# A Nanobody Against a NIPSNAP Family Protein

The target, a NIPSNAP family protein from Actinomycetes, posed a problem of mixed chemistry. The site combined a short, largely nonpolar loop, flanking helices bearing charges of both signs, and a stretch of strand with aromatic and charged side chains. A binder had to cover the nonpolar surface closely while compensating any polar groups that it cut off from water.

Target sequence: MITCVVDYTIDAAKVAEFERFAQRWIELVNEHGGTHHGYFLPSEGASDKALALFSFPSLAAYEEYRQLFGVHPDFVAADKIRDDSGCVLRYERSFMRPLLPD

Starting nanobody sequence: QVQLVESGGGLAQAGGSLRLSCAASGRTSSINGMAWFRQPPGKEREFVAAGITSNGKTYYADSVKGRFTISRDNAKNTVYLQMNSLKPEDTAVYYCAALILSPSGTFDYTIYWGQGTQVTVSS

A model of the two together, with the target as the first chain:
């Protein structure tokens, strides 16, 4: 199992749009062979940072999954939320070995 | 460096058919998928159909399922959109898109767009 960590810099004025984008991506990951562990949004501290964590059985499984990006209509619709609003300014992905509680 | 040229647009009557073509050139071996989008008059660009190069899986917008078929000639790097049972609501500029996933472990993709071809469906 491998976990993808996505570190977002978001537009602090557009957190509501980012939440809609995030909810769609939670659903997409869960529907397409992954397990989403959630988005973590600004509360105290920086107003423009968010985090998302999700896992796939292997990096090979993740690479099959990402072939849907820009092709599958549900993925296209989810990305349109981000693109129309401009809510995501930057992001960075890291892949890590999970050590999760039971 | 991917260039896309659409062709086959034009005028059709309701119930008729058209076949769009999109020829890709340049670094075509990197293309992960090809898609058709359309922009109806006064509306935003919307997804129509797409296919994944590696496994041949295809996807369609609900509004075109059963009427439109996407296909690909890999030898010619050309994607087709067969449009049957055309409706006036299908009137739009149709755009071809090529999708390239980054090969270096970054997890972005790039979309290359064609210039578009007009499809007009009259009653």
């Amino acid at each position: 199992m491998i976990t993808c960590v996505v570190d977002y810099t978001i537009d602090a004025a557009k957190v509501a749009e980012f939440e809609r984008f995030a909810q769609r991506w939670i659903e997409l990951v869960n529907e397409h062979g992954g397990t989403h562990h959630g988005y973590f949004l600004p509360s105290e501290g920086a107003s423009d940072k968010a985090l998302a964590l999700f896992s796939f059985p292997s990096l090979a499984a993740y690479e099959e999954y990402r072939q849907l990006f820009g092709v599958h209509p549900d993925f296209v619709a989810a990305d349109k939320i981000r693109d129309d609003s401009g809510c995501v300014l930057r992001y960075e992905r890291s892949f890590m070995r999970p050590l999760l509680p039971d | 460096q991917v260039q896309l040229v659409e062709s086959g647009g034009g005028l059709a009557q309701a119930g008729g058919s058209l076949r769009l073509s999109c020829a890709a050139s340049g670094r075509t071996s990197s293309i992960n998928g090809m898609a058709w989008f359309r922009q109806p008059p006064g509306k935003e660009r919307e997804f129509v159909a797409a296919g994944i190069t590696s496994n041949g899986k295809t996807y369609y917008a609900d509004s075109v399922k059963g009427r439109f078929t996407i296909s690909r000639d890999n030898a010619k790097n050309t994607v087709y959109l067969q449009m049957n049972s055309l409706k006036p609501e299908d009137t739009a500029v149709y755009y071809c898109a090529a999708l390239i996933l980054s090969p270096s472990g970054t997890f972005d993709y790039t979309i290359y767009w064609g210039q578009g071809t007009q499809v007009t469906v009259s009653s």

All structures and verdicts on binding here came from computation, not from experiment. Residues are numbered sequentially along each chain, not by an antibody convention.

In the starting model, the nanobody's second and third variable loops, CDR2 and CDR3, gathered around the target loop from Phe69 to His72, and CDR3 reached on to the strand carrying target Tyr91 and Arg93. The nanobody framework also took part: its Phe37 and Phe47 lay against target Val76, and its Glu44 paired with target Lys80. Each candidate carried one mutation and was compared with the incumbent, the best design up to that point.

## Candidate 1: Ile111 to Lys

Mutating Ile111 to Lys in CDR3 gave a candidate that ranked far worse than the starting design. The isoleucine had no persistent contact with the target, yet the lysine variant could not be placed reliably on the site. Direct contacts therefore did not explain the result. One possibility is that the nonpolar side chain helped support the shape of CDR3 in a way that a charged one could not.

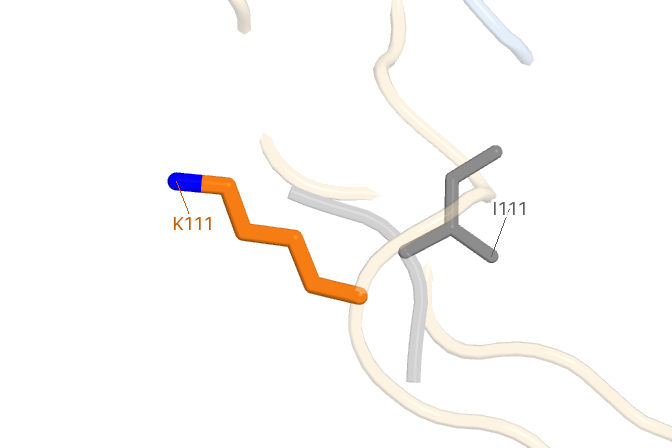
Ile111 to Lys is shown with the variant laid onto the earlier pose, the old side chain gray and the new one orange, while target residues, blue in the close-ups, are here too distant to be drawn. Dashes in these pictures mark polar contacts in a single prediction; the discussion ignores those that don't recur across predictions.

## Candidate 2: Tyr59 to Thr

The mutation of Tyr59 to Thr in CDR2 ranked far worse. The tyrosine had rested against target Leu68, Val71, His72 and Pro73, spanning the loop and the helix ends on either side. With threonine, no dependable model of the complex emerged. An aromatic ring offers a broad face to such a patch, and the short, branched replacement probably could not cover it.

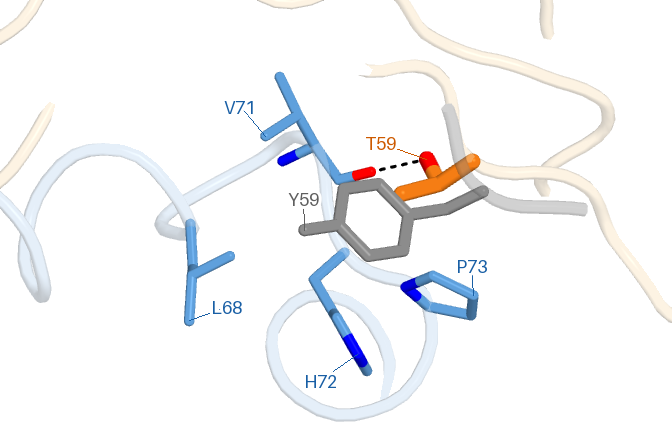
Tyr59 to Thr is shown with target Leu68, Val71, His72 and Pro73.

## Candidate 3: Leu99 to Tyr

Changing Leu99 to Tyr in CDR3 ranked far worse, and the starting design remained the incumbent. Leucine had touched target Gly70 and Val71, whereas the variant had no well-defined position on the target. Because glycine lacks a side chain, a residue facing it lies close to the target backbone. That space may have been too shallow for a long, rigid ring.

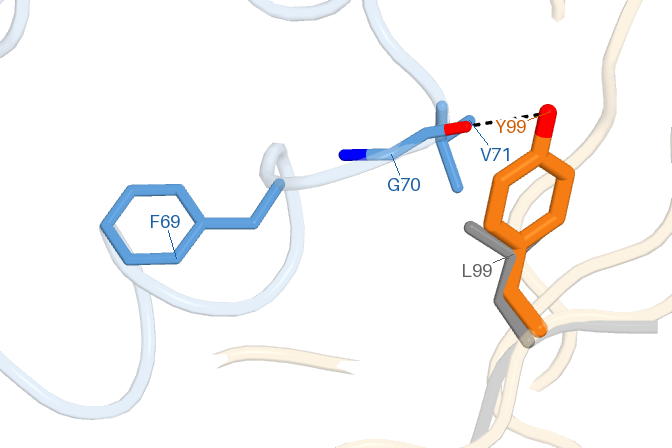
Leu99 to Tyr appears beside target Phe69, Gly70 and Val71.

## Candidate 4: Phe107 to Ile

The CDR3 mutation Phe107 to Ile ranked better, and this candidate became the incumbent. Phenylalanine had leaned on target Tyr62 and Arg93. Isoleucine lay against target Tyr91 instead, and the neighboring binder Asp108 also settled against that residue. The smaller side chain seems to have let this part of CDR3 sit differently along the strand, so the benefit may have come as much from the neighbor's position as from the isoleucine's own contact.

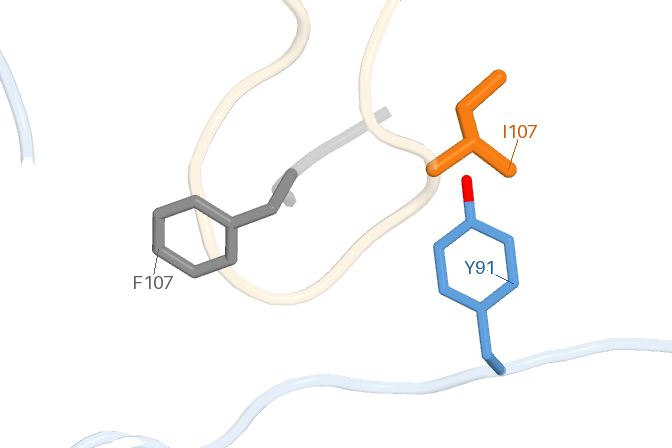
Phe107 to Ile is shown with target Tyr91, the old binder laid onto the new pose.

## Candidate 5: Asp108 to Ser

Against the new incumbent, Asp108 to Ser ranked far worse. This CDR3 aspartate had formed a salt bridge with target Arg93, fitted against Phe69 and Tyr91, and hydrogen bonded through its own backbone to Arg66 and Tyr91. Serine kept only the backbone bond to Tyr91. A new bond from the backbone of binder Thr106 to target Arg93 did not make up the difference. The aspartate apparently tied the loop and strand portions of the site together through both charge and shape.

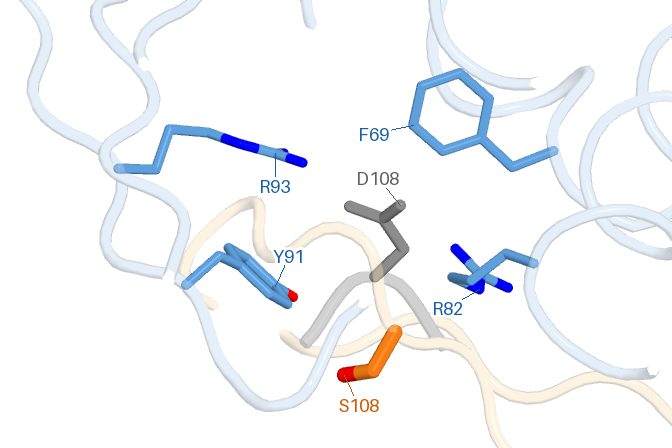
Asp108 to Ser is shown among target Phe69, Arg82, Tyr91 and Arg93.

## Candidate 6: Leu101 to Tyr

With Leu101 mutated to Tyr in CDR3, the candidate ranked about level with the incumbent and was not kept. Tyrosine preserved the leucine's contacts with target Arg66 and Gln67, reached Phe69, and hydrogen bonded to the backbone of Gln67 and Phe69. Farther along CDR3, the backbones of Ser104 and Gly105 bonded to target Arg93, and Thr106 met target Glu92.

The richer interface brought no clear advantage, which the contacts alone did not explain. Polar groups must give up water to bond with each other, and that cost may have offset the gain.

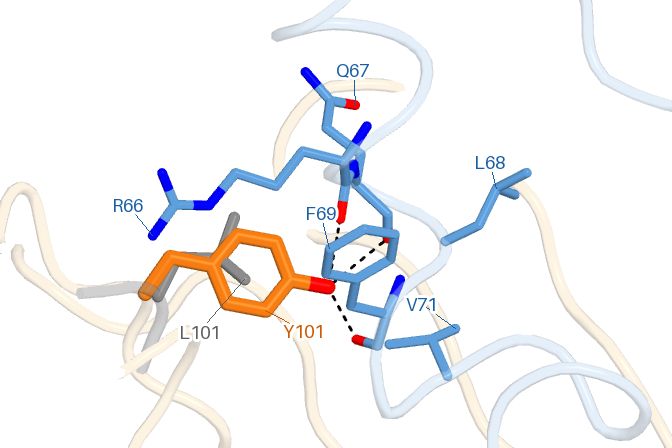
Leu101 to Tyr is drawn with target Arg66, Gln67, Leu68, Phe69 and Val71.

## Candidate 7: Leu99 to Trp

The mutation of Leu99 to Trp ranked far worse. In the incumbent, the leucine's only steady partner was now target Gly70, and the tryptophan variant yielded no trustworthy arrangement of the two proteins. Tryptophan has ample nonpolar surface, so its size was the likelier fault. Like tyrosine, it probably needed more room than the target loop allowed.

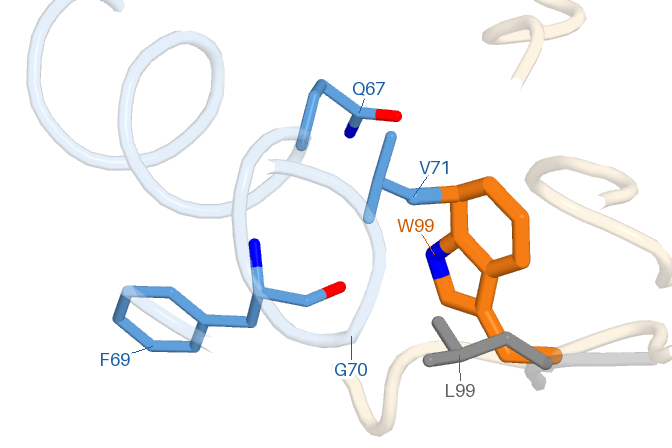
Leu99 to Trp is shown near target Gln67, Phe69, Gly70 and Val71.

## Candidate 8: Ser102 to Asp

Changing Ser102 to Asp in CDR3 left the ranking essentially unchanged, and serine stayed. Both residues hydrogen bonded to target Arg66 through their backbone, an interaction that asks little of the side chain. The added carboxylate formed no salt bridge with that arginine. Opposite charges need suitable geometry as well as proximity if they are to pair.

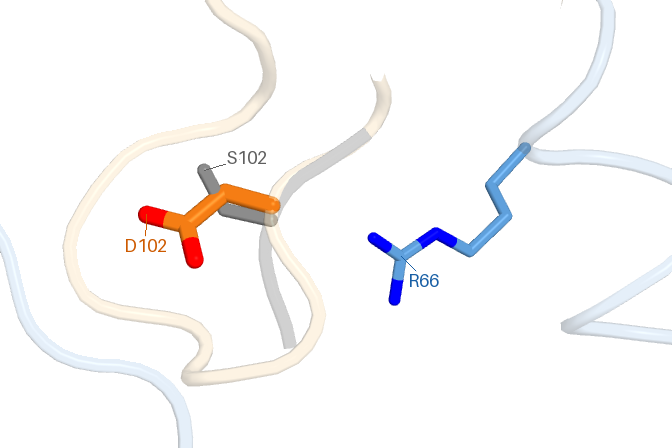
Ser102 to Asp appears with target Arg66.

## Candidate 9: Leu99 to His

The candidate carrying Leu99 to His ranked worse than the incumbent. Histidine maintained the contact with target Gly70 and added a hydrogen bond to its backbone, while binder Ile52 gained a contact with target Leu68. These additions did not account for the decline. Plausibly the ring, smaller than those of tyrosine and tryptophan, could be accommodated, but at a cost in fit and lost hydration that the new bond did not repay.

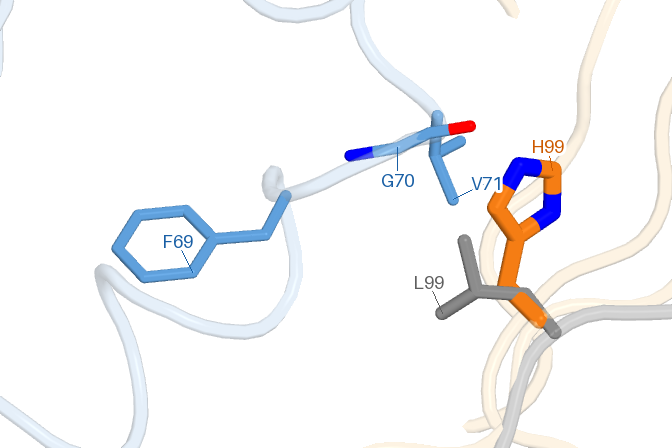
Leu99 to His is shown with target Phe69, Gly70 and Val71.

## Candidate 10: Leu99 to Asp

Mutating Leu99 to Asp produced a candidate that ranked far worse. Where leucine had covered target Gly70, aspartate left the placement of the whole nanobody uncertain. Excess bulk was an unlikely cause, since aspartate is smaller than leucine. More probably, a carboxylate was too costly to bury against a stretch of loop with no positive charge to receive it.

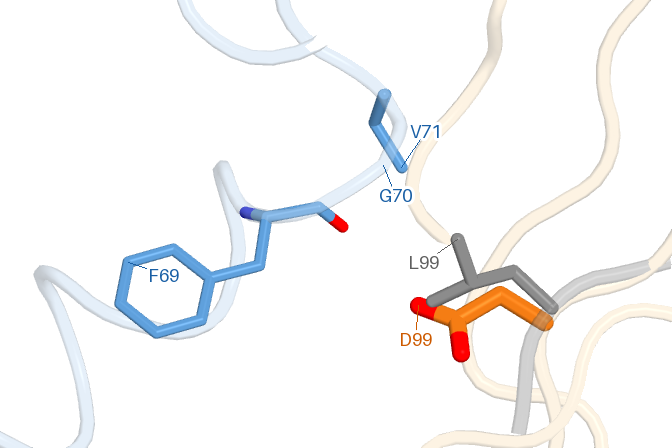
Leu99 to Asp is shown with target Phe69, Gly70 and Val71, the variant laid onto the earlier pose.

## Candidate 11: Gly33 to Leu

In CDR1, Gly33 to Leu ranked far worse. The glycine had only grazed target Val71, and the leucine variant could not be modelled on the site with confidence. A faint contact need not mean that there is a cavity to fill. Leucine may have crowded the target loop or the nanobody's own residues, or disturbed a backbone shape that suited glycine.

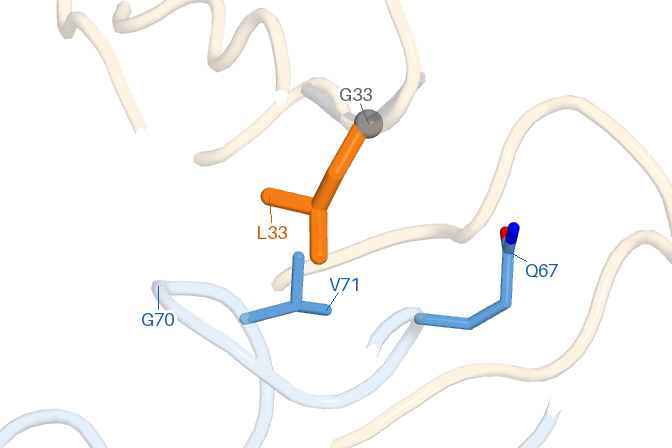
Gly33 to Leu is laid onto the earlier pose beside target Gln67, Gly70 and Val71.

## Candidate 12: Asp108 to Thr

The mutation of Asp108 to Thr ranked far worse. Threonine retained much of the aspartate's network, including the backbone bonds to target Arg66 and Tyr91 and the contact with Phe69, and it offered side-chain hydrogen bonds to Tyr91 and Arg93. It lost the close fit against Tyr91, however, and could not form a salt bridge. Together with the serine result, this suggested that a neutral hydroxyl was a poor substitute for a negative charge opposite Arg93.

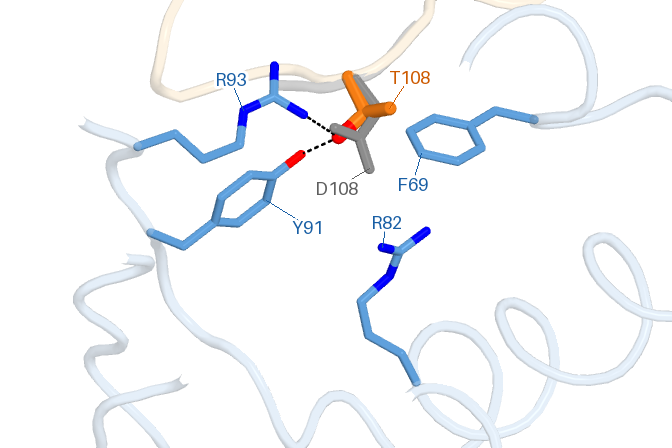
Asp108 to Thr is drawn among target Phe69, Arg82, Tyr91 and Arg93.

## Candidate 13: Leu101 to Thr

With Leu101 changed to Thr, the candidate ranked far worse. Leucine had lain along target Arg66 and Gln67, and no reliable complex was predicted for the variant. Although those target residues end in polar groups, their hydrocarbon stems offer a nonpolar surface. Leucine and tyrosine could both cover it, whereas threonine was probably too short.

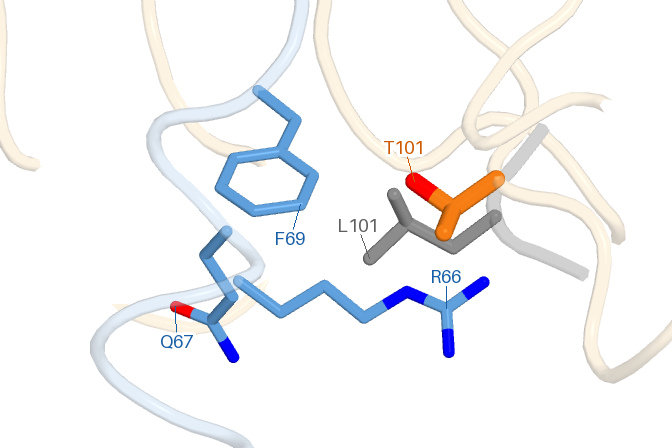
Leu101 to Thr is shown with target Arg66, Gln67 and Phe69.

## Candidate 14: Tyr59 to Thr

Tyr59 to Thr, now made in the design carrying Ile107, again ranked far worse. The tyrosine had still spanned target Leu68, Val71, His72 and Pro73, and without it the nanobody again lacked a convincing position. The earlier improvement in CDR3 had evidently not relieved the dependence on this CDR2 ring.

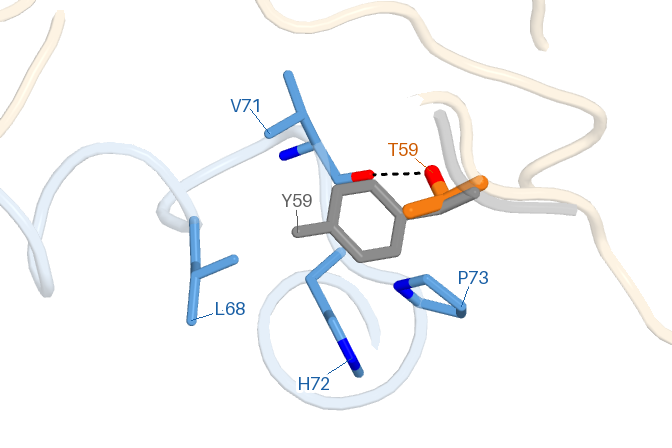
Tyr59 to Thr appears alongside target Leu68, Val71, His72 and Pro73.

## Candidate 15: Leu99 to Ser

The mutation of Leu99 to Ser ranked about the same as the incumbent and was not carried forward. Serine still touched target Gly70, and both it and binder Asn32 gained hydrogen bonds to the backbone of target Phe69. Elsewhere, binder Ser54 lost its bond to target Gln67, and binder Glu44 lost both its salt bridge with target Lys80 and its unfavorable proximity to target Asp84.

Gains and losses appeared to cancel. Position 99 could thus tolerate polarity, at least in a small, uncharged side chain.

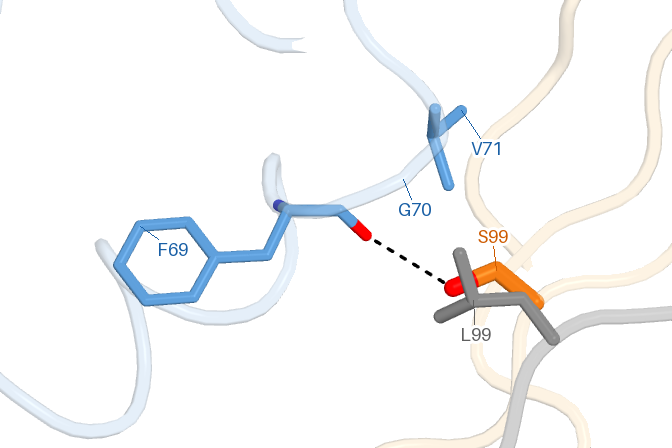
Leu99 to Ser is shown beside target Phe69, Gly70 and Val71.

## Candidate 16: Ser54 to Leu

Changing Ser54 to Leu in CDR2 ranked worse. The serine had hydrogen bonded to target Gln67, whereas leucine made only glancing contact with it. The mutation seemingly removed a partner for the glutamine without burying enough nonpolar surface in return.

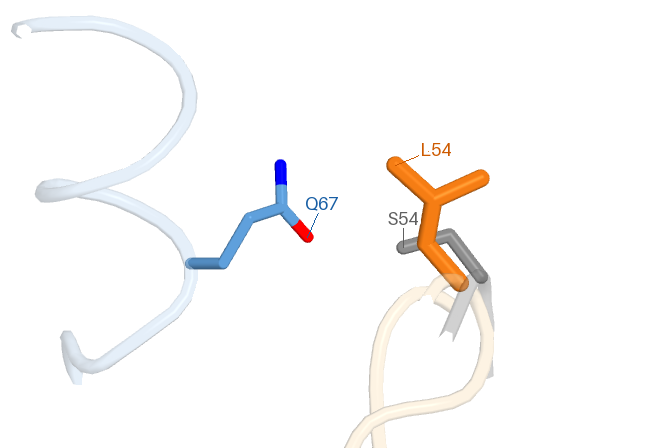
Ser54 to Leu is drawn with target Gln67.

## Candidate 17: Leu99 to Ile

The candidate with Leu99 mutated to Ile ranked better and became the incumbent, adding Ile99 to Ile107. Isoleucine touched both Gly70 and Val71 of the target, while leucine in the preceding incumbent had reached only Gly70. The two side chains are isomers, so the difference pointed to shape. Branching nearer the backbone probably put nonpolar surface against the valine without the crowding inferred for the rings.

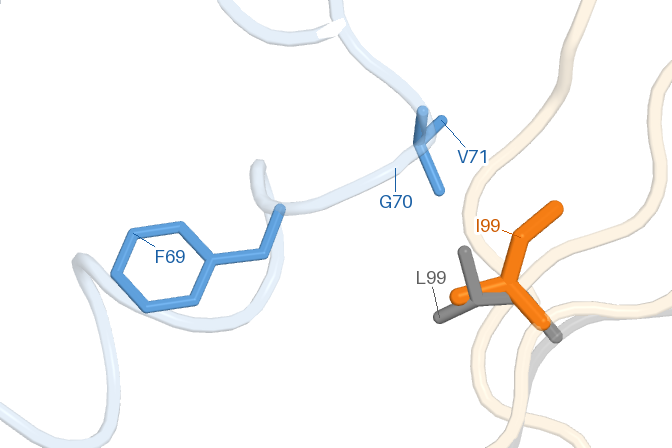
Leu99 to Ile is shown with target Phe69, Gly70 and Val71.

## Candidate 18: Gly105 to Pro

In CDR3, Gly105 to Pro ranked far better and was kept. Glycine had merely brushed target Glu92 and Arg93. Proline fitted against both, and its backbone hydrogen bonded to that of Arg93. On either side, binder Ser104 gained a backbone bond to target Arg93, and binder Thr106 came to rest on target Glu92.

Proline restricts a backbone that glycine leaves flexible, and it may have held CDR3 in a shape suited to the strand. Similar neighboring contacts had appeared with Leu101 to Tyr without a clear benefit, which suggested that the ring's own fit or rigidity mattered.

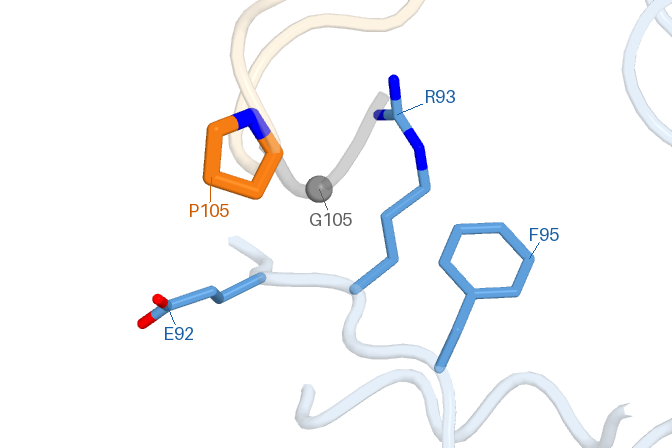
Gly105 to Pro appears with target Glu92, Arg93 and Phe95.

## The design with Ile99, Pro105 and Ile107

The best design combined Phe107 to Ile, Leu99 to Ile and Gly105 to Pro, all in CDR3. It ranked far better than the starting nanobody, and its interface was predicted with confidence.

Final nanobody sequence: QVQLVESGGGLAQAGGSLRLSCAASGRTSSINGMAWFRQPPGKEREFVAAGITSNGKTYYADSVKGRFTISRDNAKNTVYLQMNSLKPEDTAVYYCAAIILSPSPTIDYTIYWGQGTQVTVSS

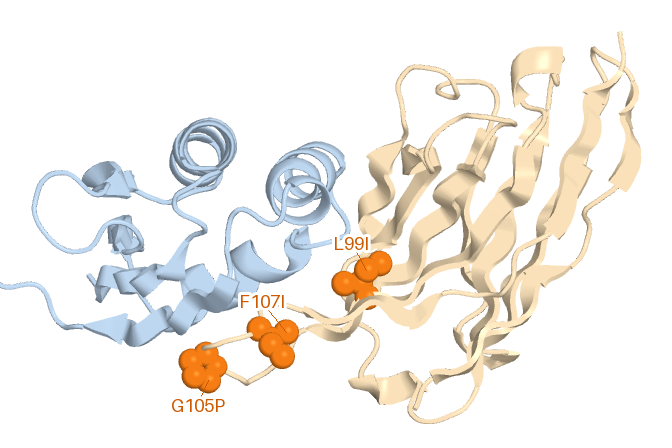
The whole final complex is shown with the target pale blue, the binder pale orange and the side chains that differ from the start as orange spheres.

## What the predictions favored

Around the target loop, the predictions favored close, mostly nonpolar coverage. They preferred the broad ring of binder Tyr59 over target Val71, His72 and Pro73, and a long side chain at binder position 101, either leucine or tyrosine, beside target Arg66. At binder position 99, facing target Gly70 and Val71, they called for a compact, uncharged residue, with isoleucine ahead of leucine and serine.

Along the strand, they favored the negative charge of binder Asp108 opposite target Arg93, and proline at binder position 105 against target Glu92 and Arg93. Isoleucine was preferred to phenylalanine at binder position 107, perhaps indirectly, since it had no steady target contact in the final model. Binder Ser54 was preferred to leucine as a partner for target Gln67. The nanobody's Phe37, Glu44, Phe47, Ala50, Ile52 and Tyr109 also belonged to the modelled interface, as did Asn32, but their preferences went untested.

The predictions argued against rings or a negative charge at binder position 99, shortening positions 59 or 101 to threonine, and replacing Asp108 with a neutral hydroxyl residue. They also disfavored leucine at position 33 and lysine at position 111, although the original residues had little or no contact with the target. Overall, they favored side chains whose shape and charge matched the local surface, and extra hydrogen bonds alone were not enough to make a design rank better.